Researcher: The target is the arginine repressor from Bacillota: MMRSGRHTTILDIISKMEIETQEELCAELNKQNYKVTQATVSRDIKELRLFKVAGVEKKYKYAYIDEGLNRISPKMQNLFRECVLSMRPAMNQVVIKTLRGNGSNAGMIVDKLNFQEIVGSIAGDDTLLIVTESPEHANVVVEKLNEFLK

The starting design is a 66-residue minibinder: SSPEERRERERIMRQIRRVLGVLKELIEEKREKLARGEDPGETEREIQQFLRAARSLRRMLRELQQ

Structure prediction before any mutation:
Amino acid sequence: MMRSGRHTTILDIISKMEIETQEELCAELNKQNYKVTQATVSRDIKELRLFKVAGVEKKYKYAYIDEGLNRISPKMQNLFRECVLSMRPAMNQVVIKTLRGNGSNAGMIVDKLNFQEIVGSIAGDDTLLIVTESPEHANVVVEKLNEFLK
Amino acid sequence: SSPEERRERERIMRQIRRVLGVLKELIEEKREKLARGEDPGETEREIQQFLRAARSLRRMLRELQQ
């Protein structure tokens, strides 16, 4: 999937500014001479999978998954989806079953995500064991990883 | 073979096709980087990761046919 110059600009804008509405995003793109309508921006939001989170100065802002550590490409996200068979929390741990021989692929992807909730992980042949500090943190890790399974 | 085995075989075959599709894109990306004189190292690492997934899926398919 090819990313347009407009999409790259959108991600740059939301990384530098708190953008709360589609109208605000459209206005900023037009300032940069993209000559877009709100319909185009609405499609871009859907294609980029932007979502709203709490802002510091505004109530809400657009965000992209892992915007602070945007190190995982769509290809690597697809690889995770192909390798993972199941994922379950167990106390302060998350157990991920993988295709045989692919625990390392899953482990490398999880390491790149660099979730603060993860104390560490160990990859076997068909299993990735993730250790967190609490059952609550394990549940957060599962929620974050489920975004990649979508 | 049973209906369950047929469905599982078809699922694995779809996974293989998806993985191979990405591999085709990565191989073309590597070729383009080499033509431009750019370092293909990251692309080569990604190719190896997808090849590992493809090998595992092919193994699973063979085991179902046994």

How does it sit?

Modeller: Binder helix 1 runs past target K75 and E82, while helix 2 covers target M76, L79 and the loop from L99 to N102. All structures and outcomes here are computed, so the verdicts reflect predicted interface scores, not measured affinities.

Researcher: In helix 1, V22 rests against target K75. What does V22→Y do?

Modeller: The predicted effect is strongly positive, and this variant becomes the running best. Y22 lies against target N78 and hydrogen-bonds to it, while binder E25 gains contact with target K75. The larger ring probably covers surface that valine cannot reach.

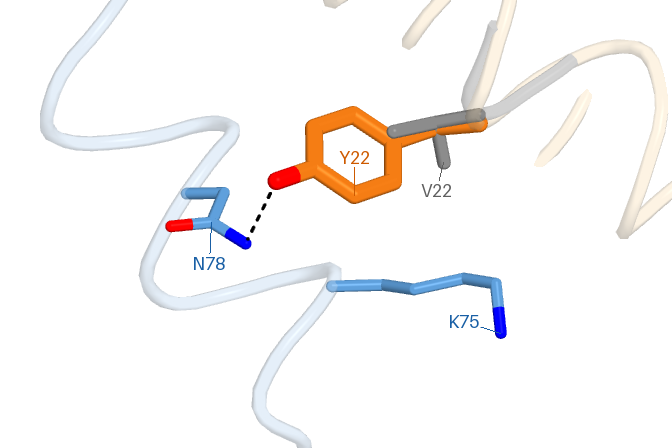
V22→Y beside target K75 and N78, with the old side chain gray, the new one orange and target residues blue. Here and below, any dashes link polar atoms that lie close in one sampled model; a bond that most other predictions lack is treated as absent in the text.

Researcher: Binder E25 now forms a salt bridge with target K75. What about E25→W?

Modeller: That variant is a far poorer predicted binder, so E25 stays. Tryptophan still touches the lysine but cannot pair with its charge, a likely cause. Binder V19 also loses contact with target E82.

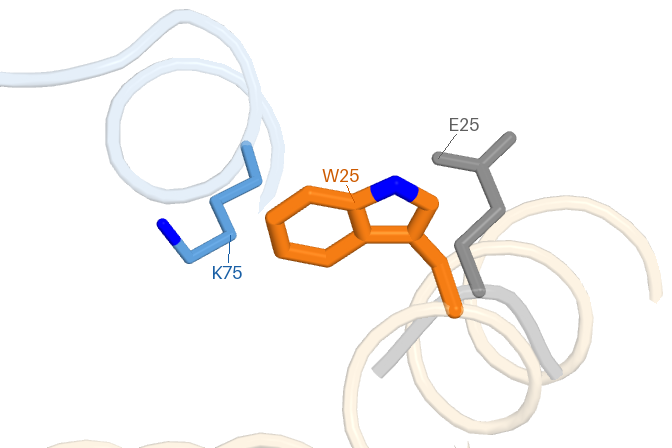
E25→W beside target K75.

Researcher: And V19→H, where the helix 1 valine leans on target E82?

Modeller: It is predicted to be highly deleterious and is dropped. No reliable placement of the binder emerges, so contacts cannot explain it. Perhaps this spot needs a compact, nonpolar side chain.

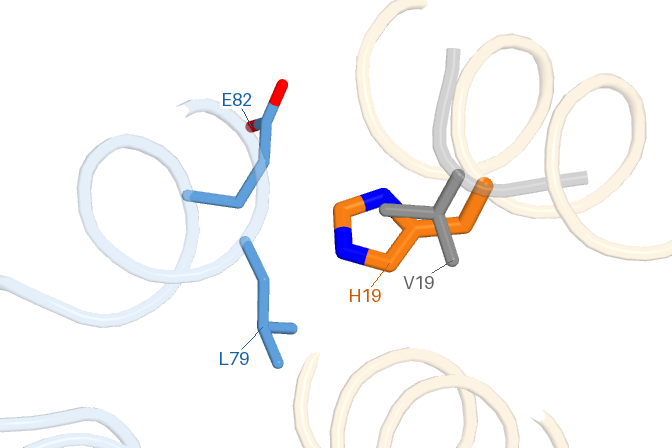
V19→H laid onto the earlier design's pose, with target L79 and E82.

Researcher: In helix 2, R52 touches target G101 and N102, hydrogen-bonding to the glycine's backbone. How does R52→H fare?

Modeller: It is inferior by the score, and arginine remains. Histidine keeps both interactions with target G101 but loses N102, suggesting that a longer side chain suits this loop.

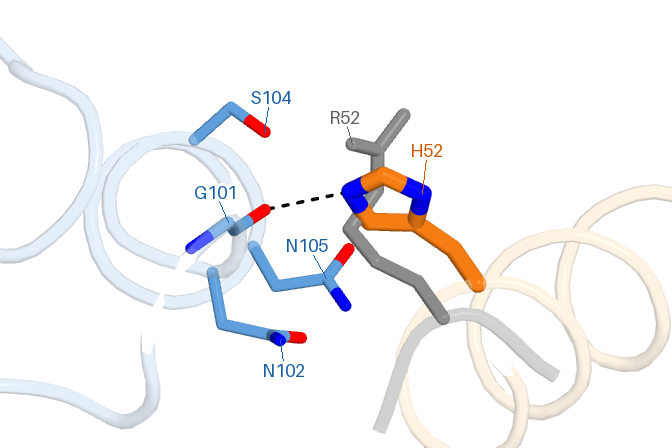
R52→H with target G101, N102, S104 and N105.

Researcher: R18 in helix 1 makes a salt bridge with target E82. What follows from R18→H?

Modeller: The predicted effect is strongly negative, so R18 is kept. The binder's position becomes uncertain. Histidine, shorter and mostly uncharged, presumably cannot sustain the bridge.

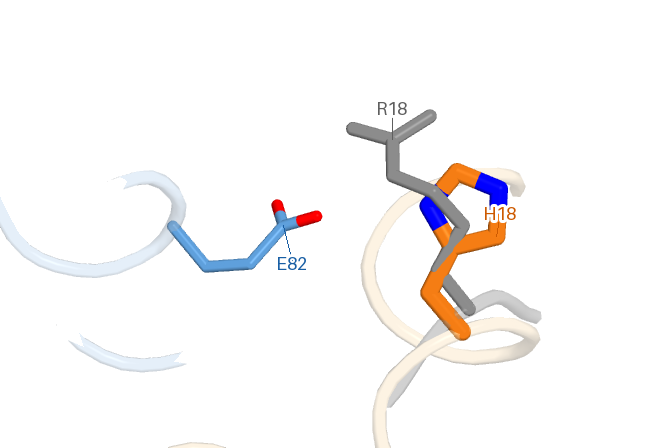
R18→H beside target E82.

Researcher: What about L57→V, where the helix 2 leucine meets target L99?

Modeller: This variant is far inferior by the score and is set aside. It has no dependable modelled arrangement. Valine may be too short for that hydrophobic contact, and it also favors helices less.

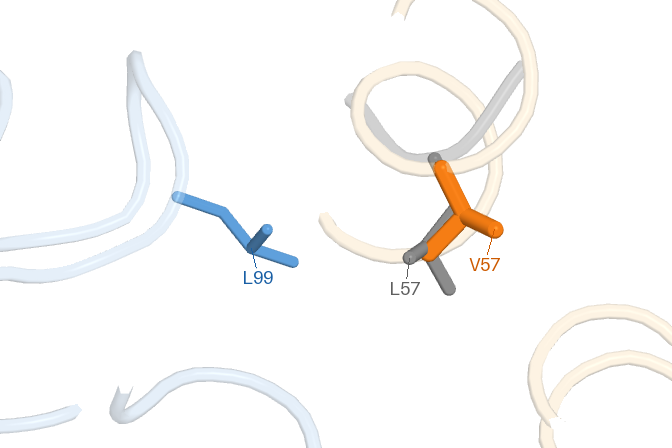
L57→V beside target L99.

Researcher: E46 in helix 2 lies against target M76. What happens with E46→F?

Modeller: The swap is predicted to be beneficial and joins Y22 in the running best. F46 touches target K75 and M76, and its ring plausibly suits methionine and lysine's hydrocarbon stem better than a carboxylate does. Binder E29 takes over the salt bridge to target K75 from E25, binder F50 reaches target N78, and Y22 loses its hydrogen bond there.

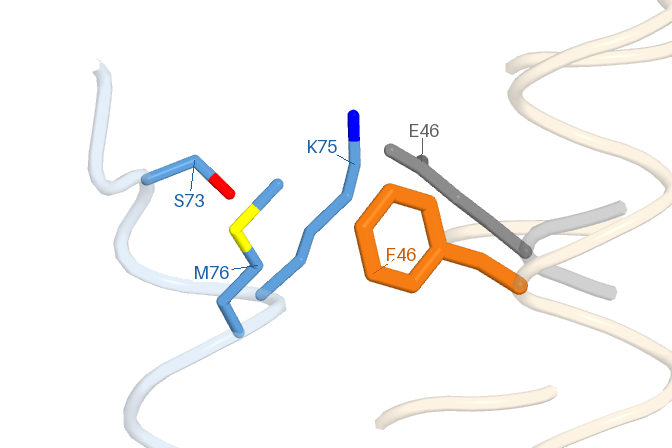
E46→F with target S73, K75 and M76.

Researcher: Binder V19 still sits against target E82. How about V19→S?

Modeller: It gives a much poorer predicted binder, so valine stays. Serine hydrogen-bonds to target E82, but binder Q15 loses its own bond there, and backbone hydrogen bonds linking binder Q49 and A53 to target N105 and N102 disappear. With histidine also unfavorable, nonpolar packing seems to matter here.

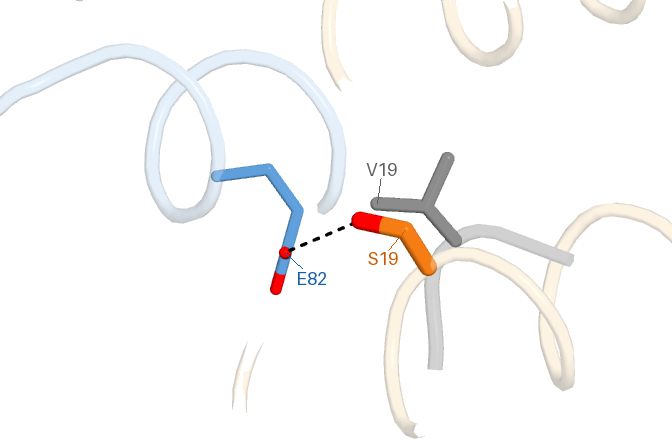
V19→S beside target E82.

Researcher: Binder Y22 now lies across target N78 and E82. What does Y22→K do?

Modeller: It is predicted to be strongly deleterious and is not kept. Lysine touches target N78 but makes no salt bridge with E82, and binder A53 loses its backbone bond to target N102. A positive charge apparently cannot replace the ring's broad surface.

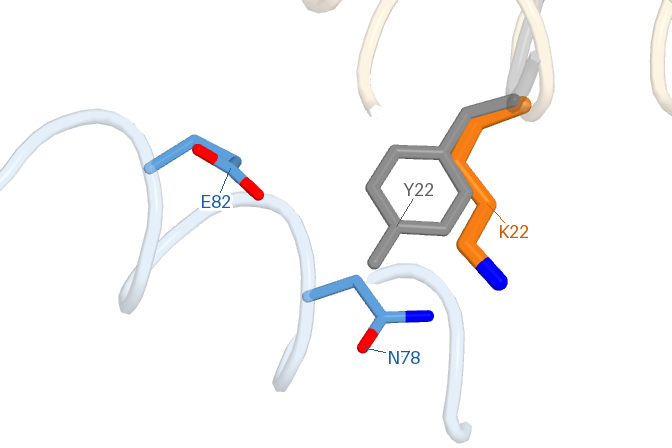
Y22→K with target N78 and E82.

Researcher: And Y22→I, starting from those same contacts?

Modeller: By the score it is far inferior, leaving tyrosine in place. Isoleucine likewise holds only target N78, and the same A53 bond goes. Since valine, lysine and isoleucine all trail tyrosine, the ring's size and shape probably count for more than hydrophobicity alone.

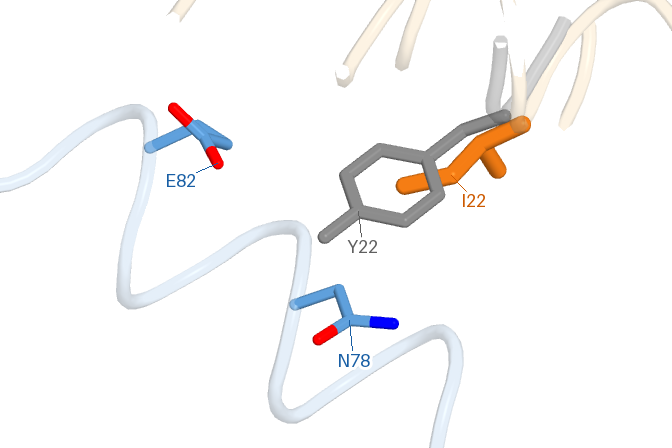
Y22→I with target N78 and E82.

Researcher: E29 in helix 1 pairs with the charge of target K75. What about E29→Y?

Modeller: The predicted effect is sharply negative, and glutamate is retained. The complex has no trustworthy geometry to inspect, but, as with E25→W, removing the lysine's acidic partner is a plausible cause.

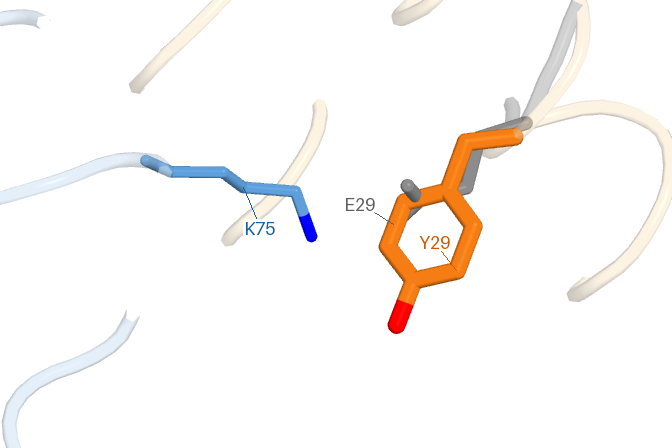
E29→Y laid onto the earlier design's pose, with target K75.

Researcher: S56 in helix 2 touches target L99 and hydrogen-bonds to target N102 and the R100 backbone. How does S56→G fare?

Modeller: This variant is a better predicted binder and becomes the running best. Glycine only grazes those residues, but binder R52 gains a backbone hydrogen bond with target N102, and binder M60 reaches target L85. Removing the side chain may let the helix settle closer, outweighing the lost bonds.

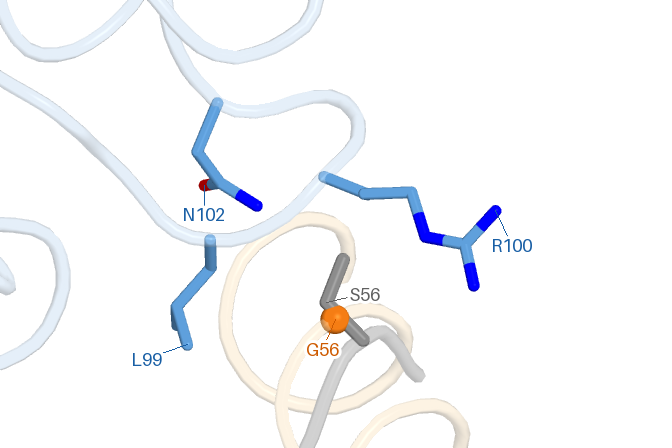
S56→G with target L99, R100 and N102.

Researcher: R59 in helix 2 rests against target R100, another positive charge. What does R59→E do?

Modeller: It is predicted to be neutral, so the running best keeps R59. Glutamate does form a salt bridge with target R100, and the contacts leave the lack of gain unexplained.

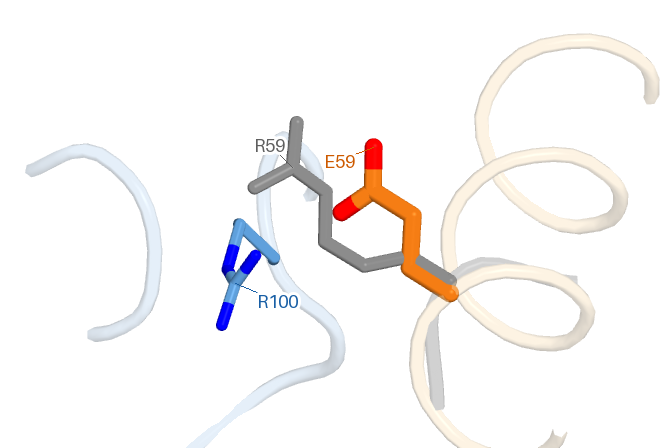
R59→E beside target R100.

Researcher: L51 in helix 2 has no consistent contact with the target. What about L51→E?

Modeller: The predicted effect is large and negative, so leucine stays. Glutamate makes no lasting contact either, yet the binder shifts. Binder F46 leaves target K75 and M76, and binder Q15 loses its bond to target E82, while binder V19, L23 and E25 pick up target L99, L79 and K75, respectively. Leucine may support the binder's own helix packing.

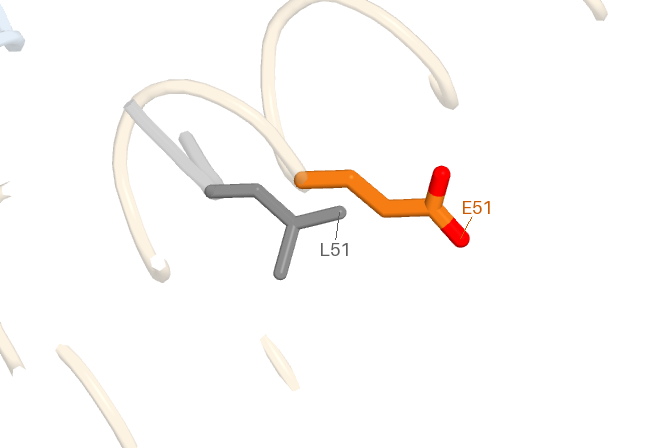
L51→E, with the old binder laid onto the new pose.

Researcher: Q49 in helix 2 touches target L79 and N105, with a backbone hydrogen bond to the latter. And Q49→A?

Modeller: The predicted effect is negligible, and the swap is not carried forward. Alanine retains the backbone bond and the contact with target L79, suggesting that the rest of glutamine adds little.

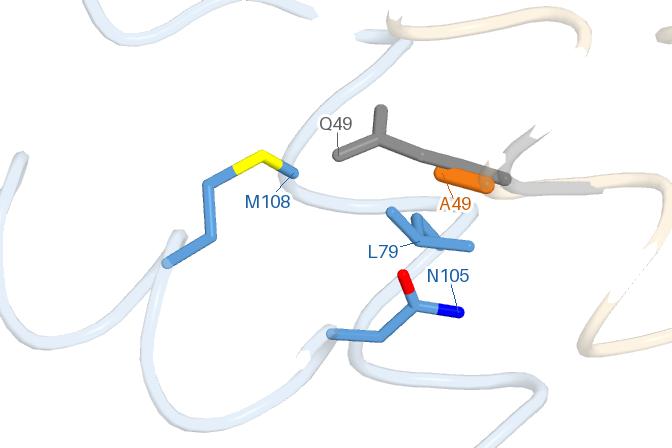
Q49→A with target L79, N105 and M108.

Researcher: F50 in helix 2 sits against target N78 and L79. What comes of F50→D?

Modeller: It is predicted to be severely deleterious, so F50 remains. No convincing placement emerges. Trading a broad ring for a short, charged group beside leucine probably disrupts hydrophobic packing.

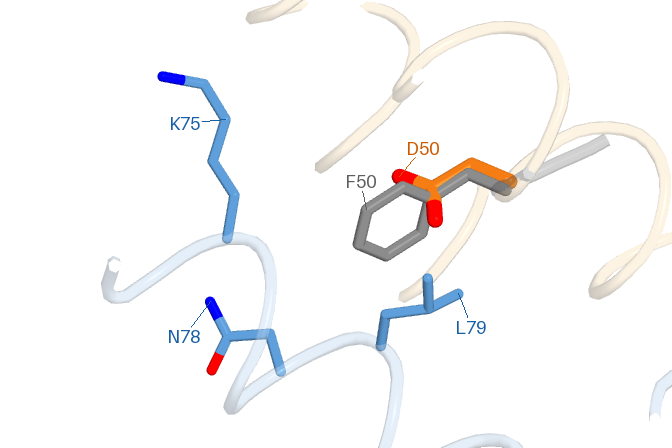
F50→D laid onto the earlier design's pose, with target K75, N78 and L79.

Researcher: Which design is best overall?

Modeller: The one carrying V22→Y, E46→F and S56→G, a far better predicted binder than the start, with a confidently modelled interface: SSPEERRERERIMRQIRRVLGYLKELIEEKREKLARGEDPGETERFIQQFLRAARGLRRMLRELQQ

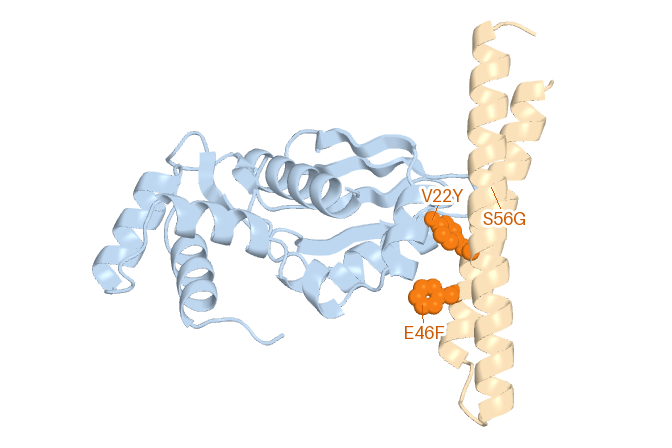
The final complex, with the target pale blue, the binder pale orange and side chains that differ from the start as orange spheres.

Researcher: What does this target want from a binder?

Modeller: The predictions favor aromatic rings at binder positions 22, 46 and 50, covering the target helix from K75 to E82. Complementary charges flank them, binder R18 for target E82 and binder E29 for target K75, with a compact valine at binder position 19. Along the target's L99 to N102 loop, they favor a long arginine at binder position 52, glycine at 56 and leucine at 57. Binder positions 49 and 59 appear more tolerant.

They disfavor breaking those flanking salt bridges, replacing the ring at 22, shortening 52 or 57, and putting polar or charged side chains at 19, 50 or 51, even though 51 has no regular contact with the target.